How does a small protein hold on to a surface that is part greasy side chains, part acidic groups and part exposed backbone? This site on an aminotransferase from Pseudomonadota presents all three, along a strand flanked by helices and loops, and any polar group that a binder covers must trade water for a new partner.

The target sequence is: MITNNSVESTARSGGNLGFDVLVAHDACFTFDQQDFFGTPRSAEDVHAMSLANLHGEYATVLSTAQILQHIAVE

The starting design, a 94-residue minibinder, is: SARERIARAAAKAKLLIARFRELAARRGSEELVRAYSDLERAVSRHEWFSLVVDPALRTALVAGPNLSDAELRRISRRYGIRRLILFPPLPSPQ

Backbone model:
């Protein structure tokens, strides 16, 4: 699942519907991309910005290790 | 490279799924153990969609393309699920 595409889309829908959406930042990926104005952007930058767009508003962004810790406490 | 990033993400996803499978095994749920194994396989084989609903954790694990609002509402209503964990499907190899 591409961070700035399918992950963002489902996370936004789930967050809007009231789910506690968890996204593992280390279990998602994306690609190098050209931005709207033609500037090349690295996969790392695209990934980080997509996660920033979701975190706190639509989803809780954690590592896989943090998700496991989160579930174990419950 | 993209291939390396995909492989690392898939490995992390598999580790997370394996932990959920272990928890299901501790609860004695053979059905969920099988479902989590299928989810891990879906992540590995670039399958379009796989969903595991784990009512004991009130969690759904989703590997695949976008879920529609209707599908998300159905999951919430039918199973009392409050949490989604989103996993990447691996892209087709090429």

Each mutant is built on the working design, the best so far, and compared with it. All structures here, and all gains, losses and ties in binding, are computed rather than measured.

## Positions 9, 16 and 83

What comes of A to R at position 9, L to F at 16 and R to M at 83? In the binder's first helix, A9 touches target A27 and C28, and L16 meets target T64, I67 and L68. Strand residue R83 forms salt bridges with target D20 and E74.

Predicted binding is severely impaired. No reliable bound structure emerges, so crowding and lost charge pairing are only suspects.

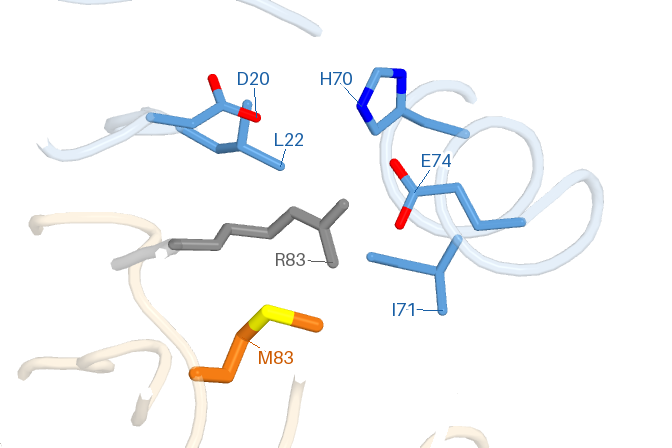
R to M at 83, overlaid on the earlier design's pose near target D20, L22 and E74, with the old side chain gray, the new orange and target residues blue. In every panel, a dashed line is a polar contact in that particular model; a bond that most other predictions lack is treated as absent in the text.

## Positions 13 and 86

What do A to P at position 13 and L to A at 86 do to binding? A13 grazes target A27, while strand residue L86 rests against target T10, A11 and V21.

They sharply weaken modelled binding, leaving the binder's placement uncertain. Proline may distort the first helix, though this pair cannot settle the blame.

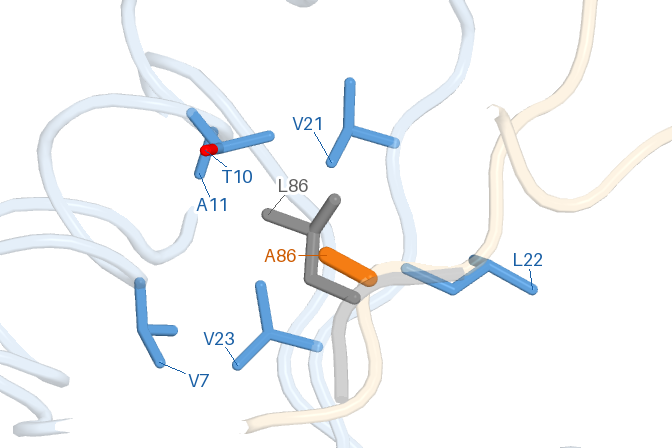
L to A at 86, beside target T10, A11 and V21.

## Positions 72, 73 and 82

Would L to Q at position 72, R to L at 73 and R to P at 82 cost binding? In the third helix, L72 touches target S13, L17 and F19, and R73 touches L17. Loop residue R82 shares a backbone hydrogen bond with target D20.

No, binding is predicted to hold. Those contacts survive, and Q72 adds a hydrogen bond to the backbone of target G14. Glutamine seems long enough to stand in for leucine.

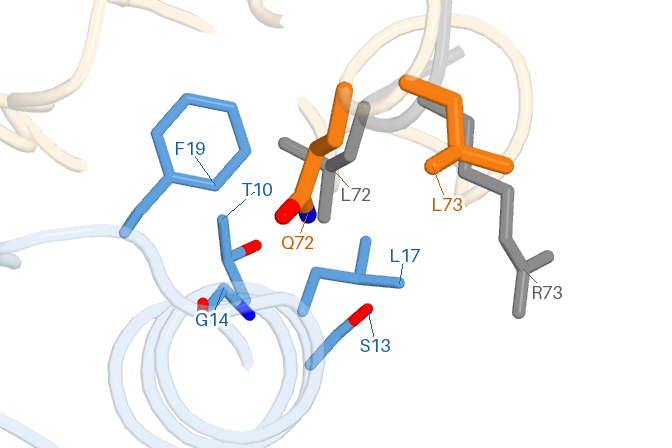
L to Q at 72 and R to L at 73, near target G14, L17 and F19.

## Positions 9, 69 and 72

How does L to Q at position 72 fare alongside A to I at 9 and D to L at 69? A9 lies against target A27 and C28, and third-helix D69 hydrogen-bonds to target S13.

Computed binding is impaired. I9 reaches target F29, but L69 cannot bond to S13, and binder R5 loses its salt bridge to target E44. Since Q72 was tolerated before, the other mutations are likelier causes.

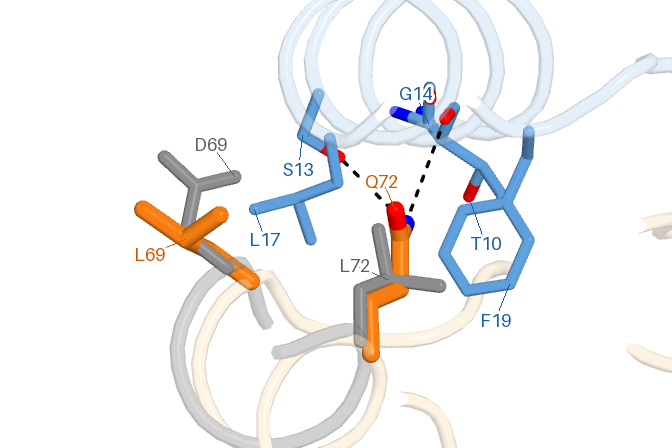
L to Q at 72 and D to L at 69, near target S13 and L17.

## Positions 8 and 82

What is the effect of R to S at both positions 8 and 82? First-helix R8 only brushes target D26, and R82 holds target D20 through its backbone.

Predicted binding is essentially unchanged. Both serines keep those contacts, suggesting that neither arginine side chain contributes much.

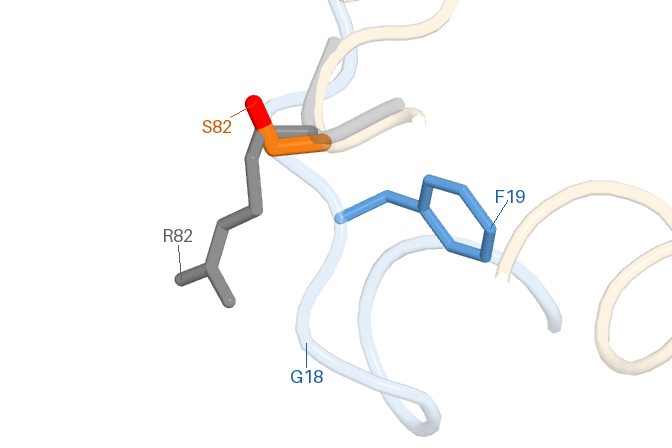
R to S at 82, beside target G18 and F19.

## Positions 72 and 76

Is binding lost with L to W at position 72 and S to I at 76? Both original residues lean on target F19.

No, the modelled binding is retained. W72 covers target T10, L17 and F19, and I76 stays on F19. This patch apparently accepts extra bulk without rewarding it.

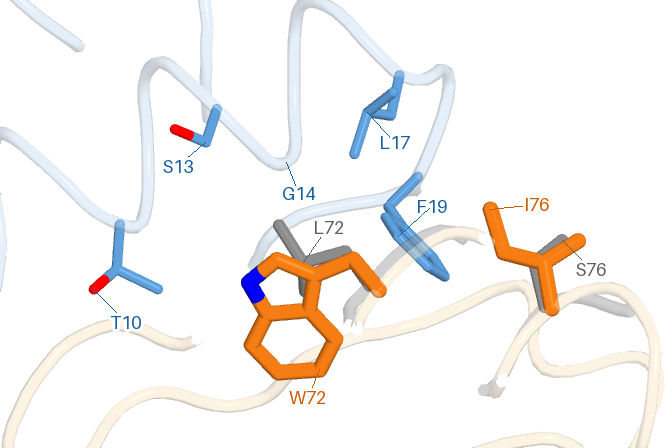
L to W at 72 and S to I at 76, against target T10, L17 and F19.

## Positions 82 and 84

What follows from R to Y at position 82 and L to M at 84? Both residues make backbone bonds to target D20, and L84 also bonds to target L22 and touches F19.

Predicted binding falls steeply. The binder shifts and those bonds disappear, leaving M84 against target V21 and Y82 without a lasting partner. Disrupted strand pairing is the likely cause.

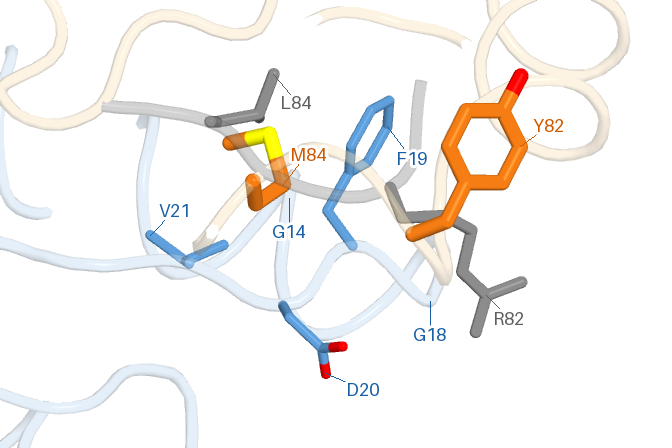
L to M at 84 and R to Y at 82, near target F19, D20 and V21.

## Positions 5 and 72

What do R to T at position 5 and L to V at 72 do? First-helix R5 pairs with target E44, and L72 spans target S13, L17 and F19.

They reduce computed binding. T5 loses the salt bridge and V72 no longer reaches S13, so either side chain may be too short.

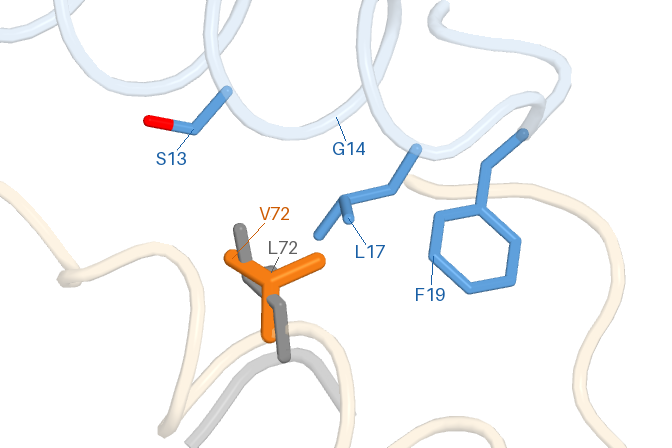
L to V at 72, beside target S13, L17 and F19.

## Positions 85 and 86

Would I to F at position 85 and L to H at 86 sacrifice binding? I85 sits against target L22 and I67, and L86 pairs with the backbone of L22.

Yes, a large loss is predicted. F85 keeps the same neighbors, but H86 touches target S6 and T10 and gives up the backbone bond. Either ring could be unsettling the strand.

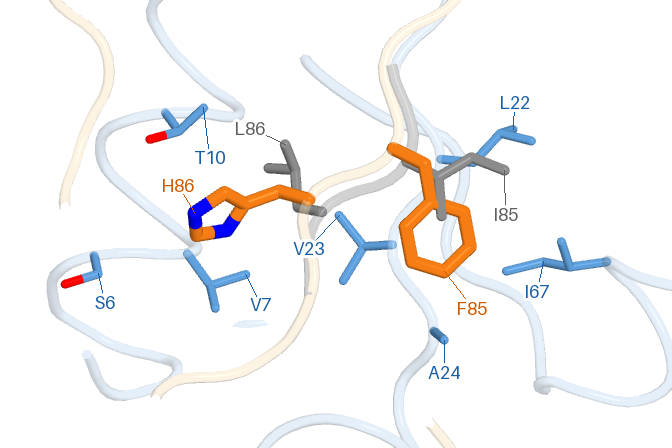
L to H at 86 and I to F at 85, near target T10, L22 and I67.

## Positions 12 and 86

How does the binder fare with K to A at position 12 and L to A at 86? First-helix K12 touches target D26 and A27, and L86 touches target T10, A11 and V21.

Predicted binding stays about level. A12 keeps both neighbors, while A86 keeps only T10. This tolerance points to proline at 13 as the earlier problem.

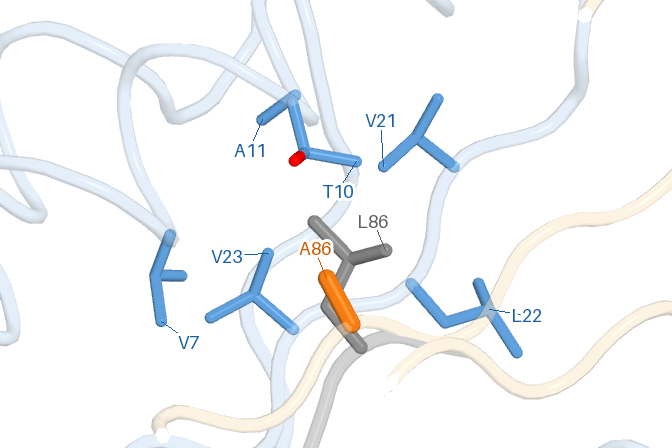
L to A at 86, facing target T10, A11 and V21.

## Positions 49 and 91

What happens with F to D at position 49 and P to N at 91? Both lie in loops, where F49 has no consistent target contact and P91 touches target F29.

Modelled binding is enhanced, and this mutant becomes the working design. Neither new residue holds the target steadily, so their contacts do not explain the gain. The loops may resettle, since binder W48, L67 and L86 now reach target F29, T10 and V7, respectively.

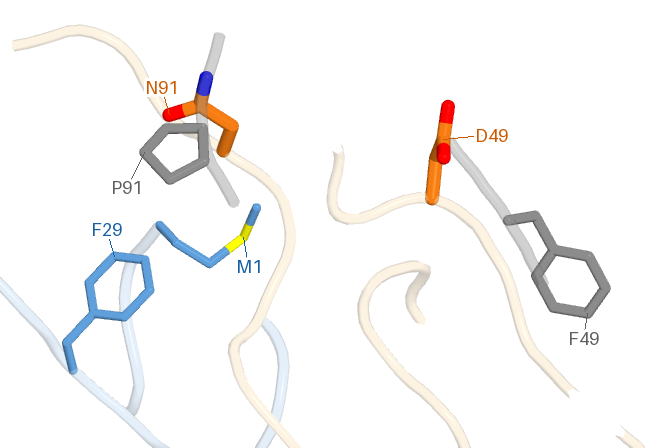
P to N at 91 and F to D at 49, with target M1 and F29.

## Positions 66, 84 and 88

Do N to P at position 66, L to I at 84 and P to G at 88 cost binding? Loop residue N66 skims the target around N5, L84 touches target F19, and P88 rests on target A27 and F29.

No, predicted binding rises greatly, and all three mutations join the working design. P66 meets target N4 and N5, I84 adds target V21 while keeping its backbone bonds, and G88 bonds to the backbone of A27 and F29. Glycine offers flexibility and an amide hydrogen that proline lacks, which plausibly helps, although no mutation can take sole credit.

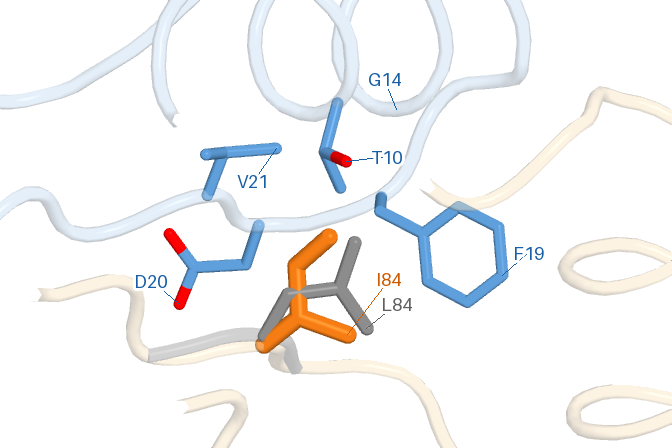
L to I at 84, against target F19, D20 and V21.

## Positions 64, 72 and 73

What results from G to K at position 64, L to A at 72 and R to M at 73? Loop residue G64 grazes target N5 and S6, while L72 and R73 both cover target L17.

Computed binding is badly impaired. K64 and A72 find no stable partner, M73 scarcely reaches L17, and binder D69 loses its bond to target S13. The third helix probably loses its grip.

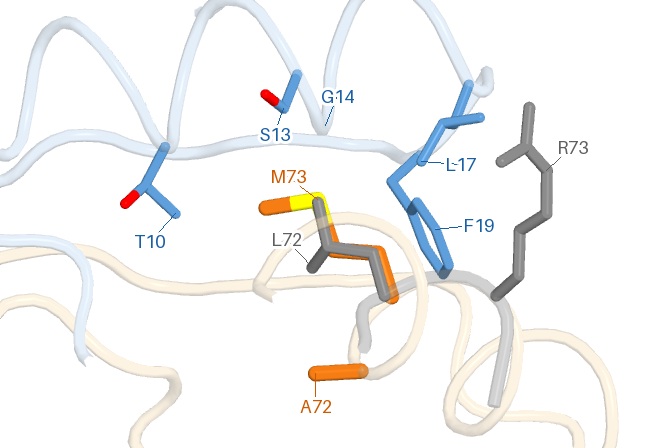
L to A at 72 and R to M at 73, near target S13, L17 and F19.

## Positions 86, 91 and 93

How do L to A at position 86, N to S at 91 and P to N at 93 affect binding? L86 now nestles among target V7, T10, A11, V21 and V23. In the tail, N91 now hydrogen-bonds to target E8, T30 and Q33, and P93 touches target F31.

They leave predicted binding much the same. S91 and N93 make only glancing contacts, but A86 retains backbone bonds to target L22 and A24, which may matter more.

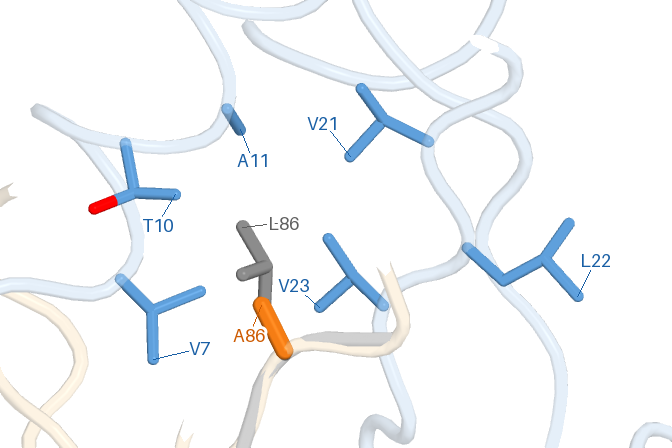
L to A at 86, among target V7, V21, L22 and V23.

## Positions 13 and 85

Would A to L at position 13 and I to Y at 85 weaken binding? A13 just reaches target A27, and I85 lies against target L22 and I67.

Yes, the predicted loss is large. Both keep their neighbors, although binder N91 loses its bonds to target E8 and Q33. Crowding is plausible, as both mutants with a ring at 85 fare badly.

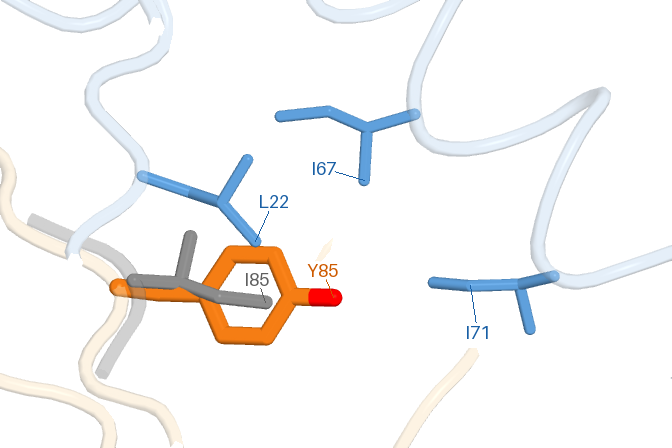
I to Y at 85, beside target L22, I67 and I71.

## Positions 12 and 93

What is the outcome of K to P at position 12 and P to N at 93? K12 contacts target D26 and A27, and P93 contacts target F31.

Modelled binding hardly moves. P12 keeps its neighbors and adds target T64, while N93 lets go. Proline usually strains a helix, and the contacts do not explain its tolerance here.

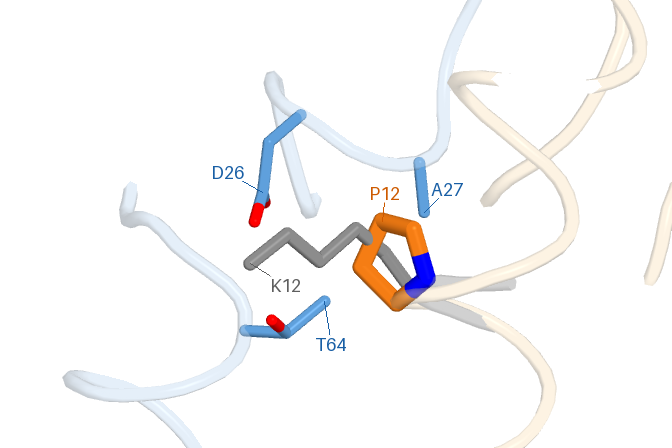
K to P at 12, near target D26, A27 and T64.

## Positions 12 and 86 again

What do K to R at position 12 and L to A at 86 accomplish? K12 lies beside target D26, and L86 fills the hydrophobic patch around target V21.

Predicted binding is about unchanged. R12 gains a salt bridge to D26, and A86 keeps only its backbone bonds. The effects could cancel, but earlier mutants suggest that both are small.

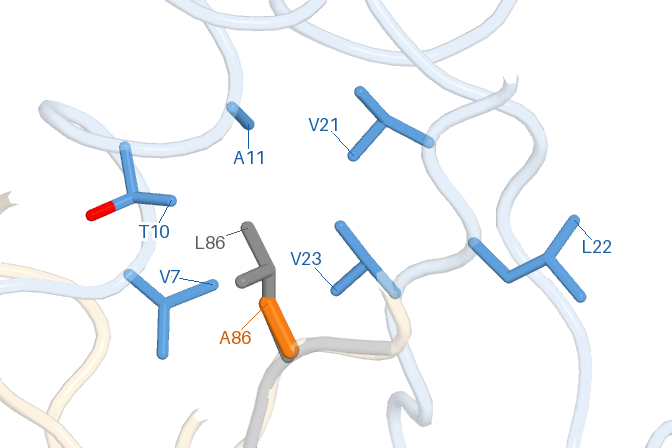
L to A at 86, near target V7, V21 and V23.

## What the target asks of a binder

The best design overall carries F to D at 49, N to P at 66, L to I at 84, P to G at 88 and P to N at 91. It is predicted to bind far better than the start, with a confidently modelled interface.

Its sequence is: SARERIARAAAKAKLLIARFRELAARRGSEELVRAYSDLERAVSRHEWDSLVVDPALRTALVAGPPLSDAELRRISRRYGIRRIILFGPLNSPQ

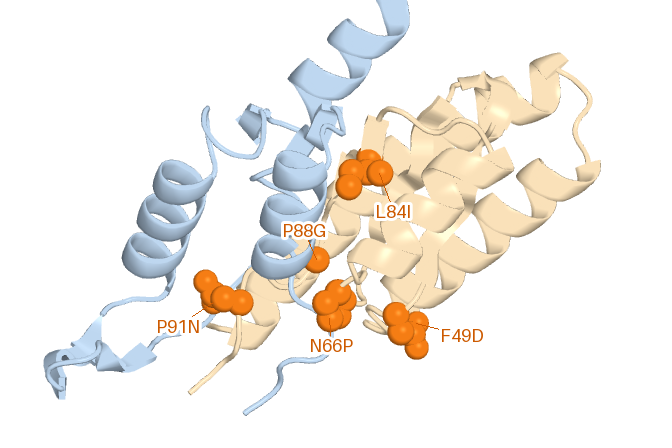
The final complex, with the target pale blue, the binder pale orange and side chains that differ from the start as orange spheres.

The predictions favor a binder whose positions 82 to 86 pair backbone to backbone with target D20, L22 and A24. They favor isoleucine at 84 and 85, and a following loop with glycine at 88 that extends the bonding to target A27 and F29. On the flanks, they favor at least leucine's reach at 72 to cover target L17 and F19, and retaining aspartate at 69, arginine at 5 and leucine at 16. Binder positions 8, 12 and 93 look permissive, and 86 accepts alanine.

Because the mutations come in groups, the cautions are inferences. The predictions argue against rings at 85, added bulk at 9, leucine or proline at 13, short side chains at 72 and, above all, changes that pull the paired strands apart.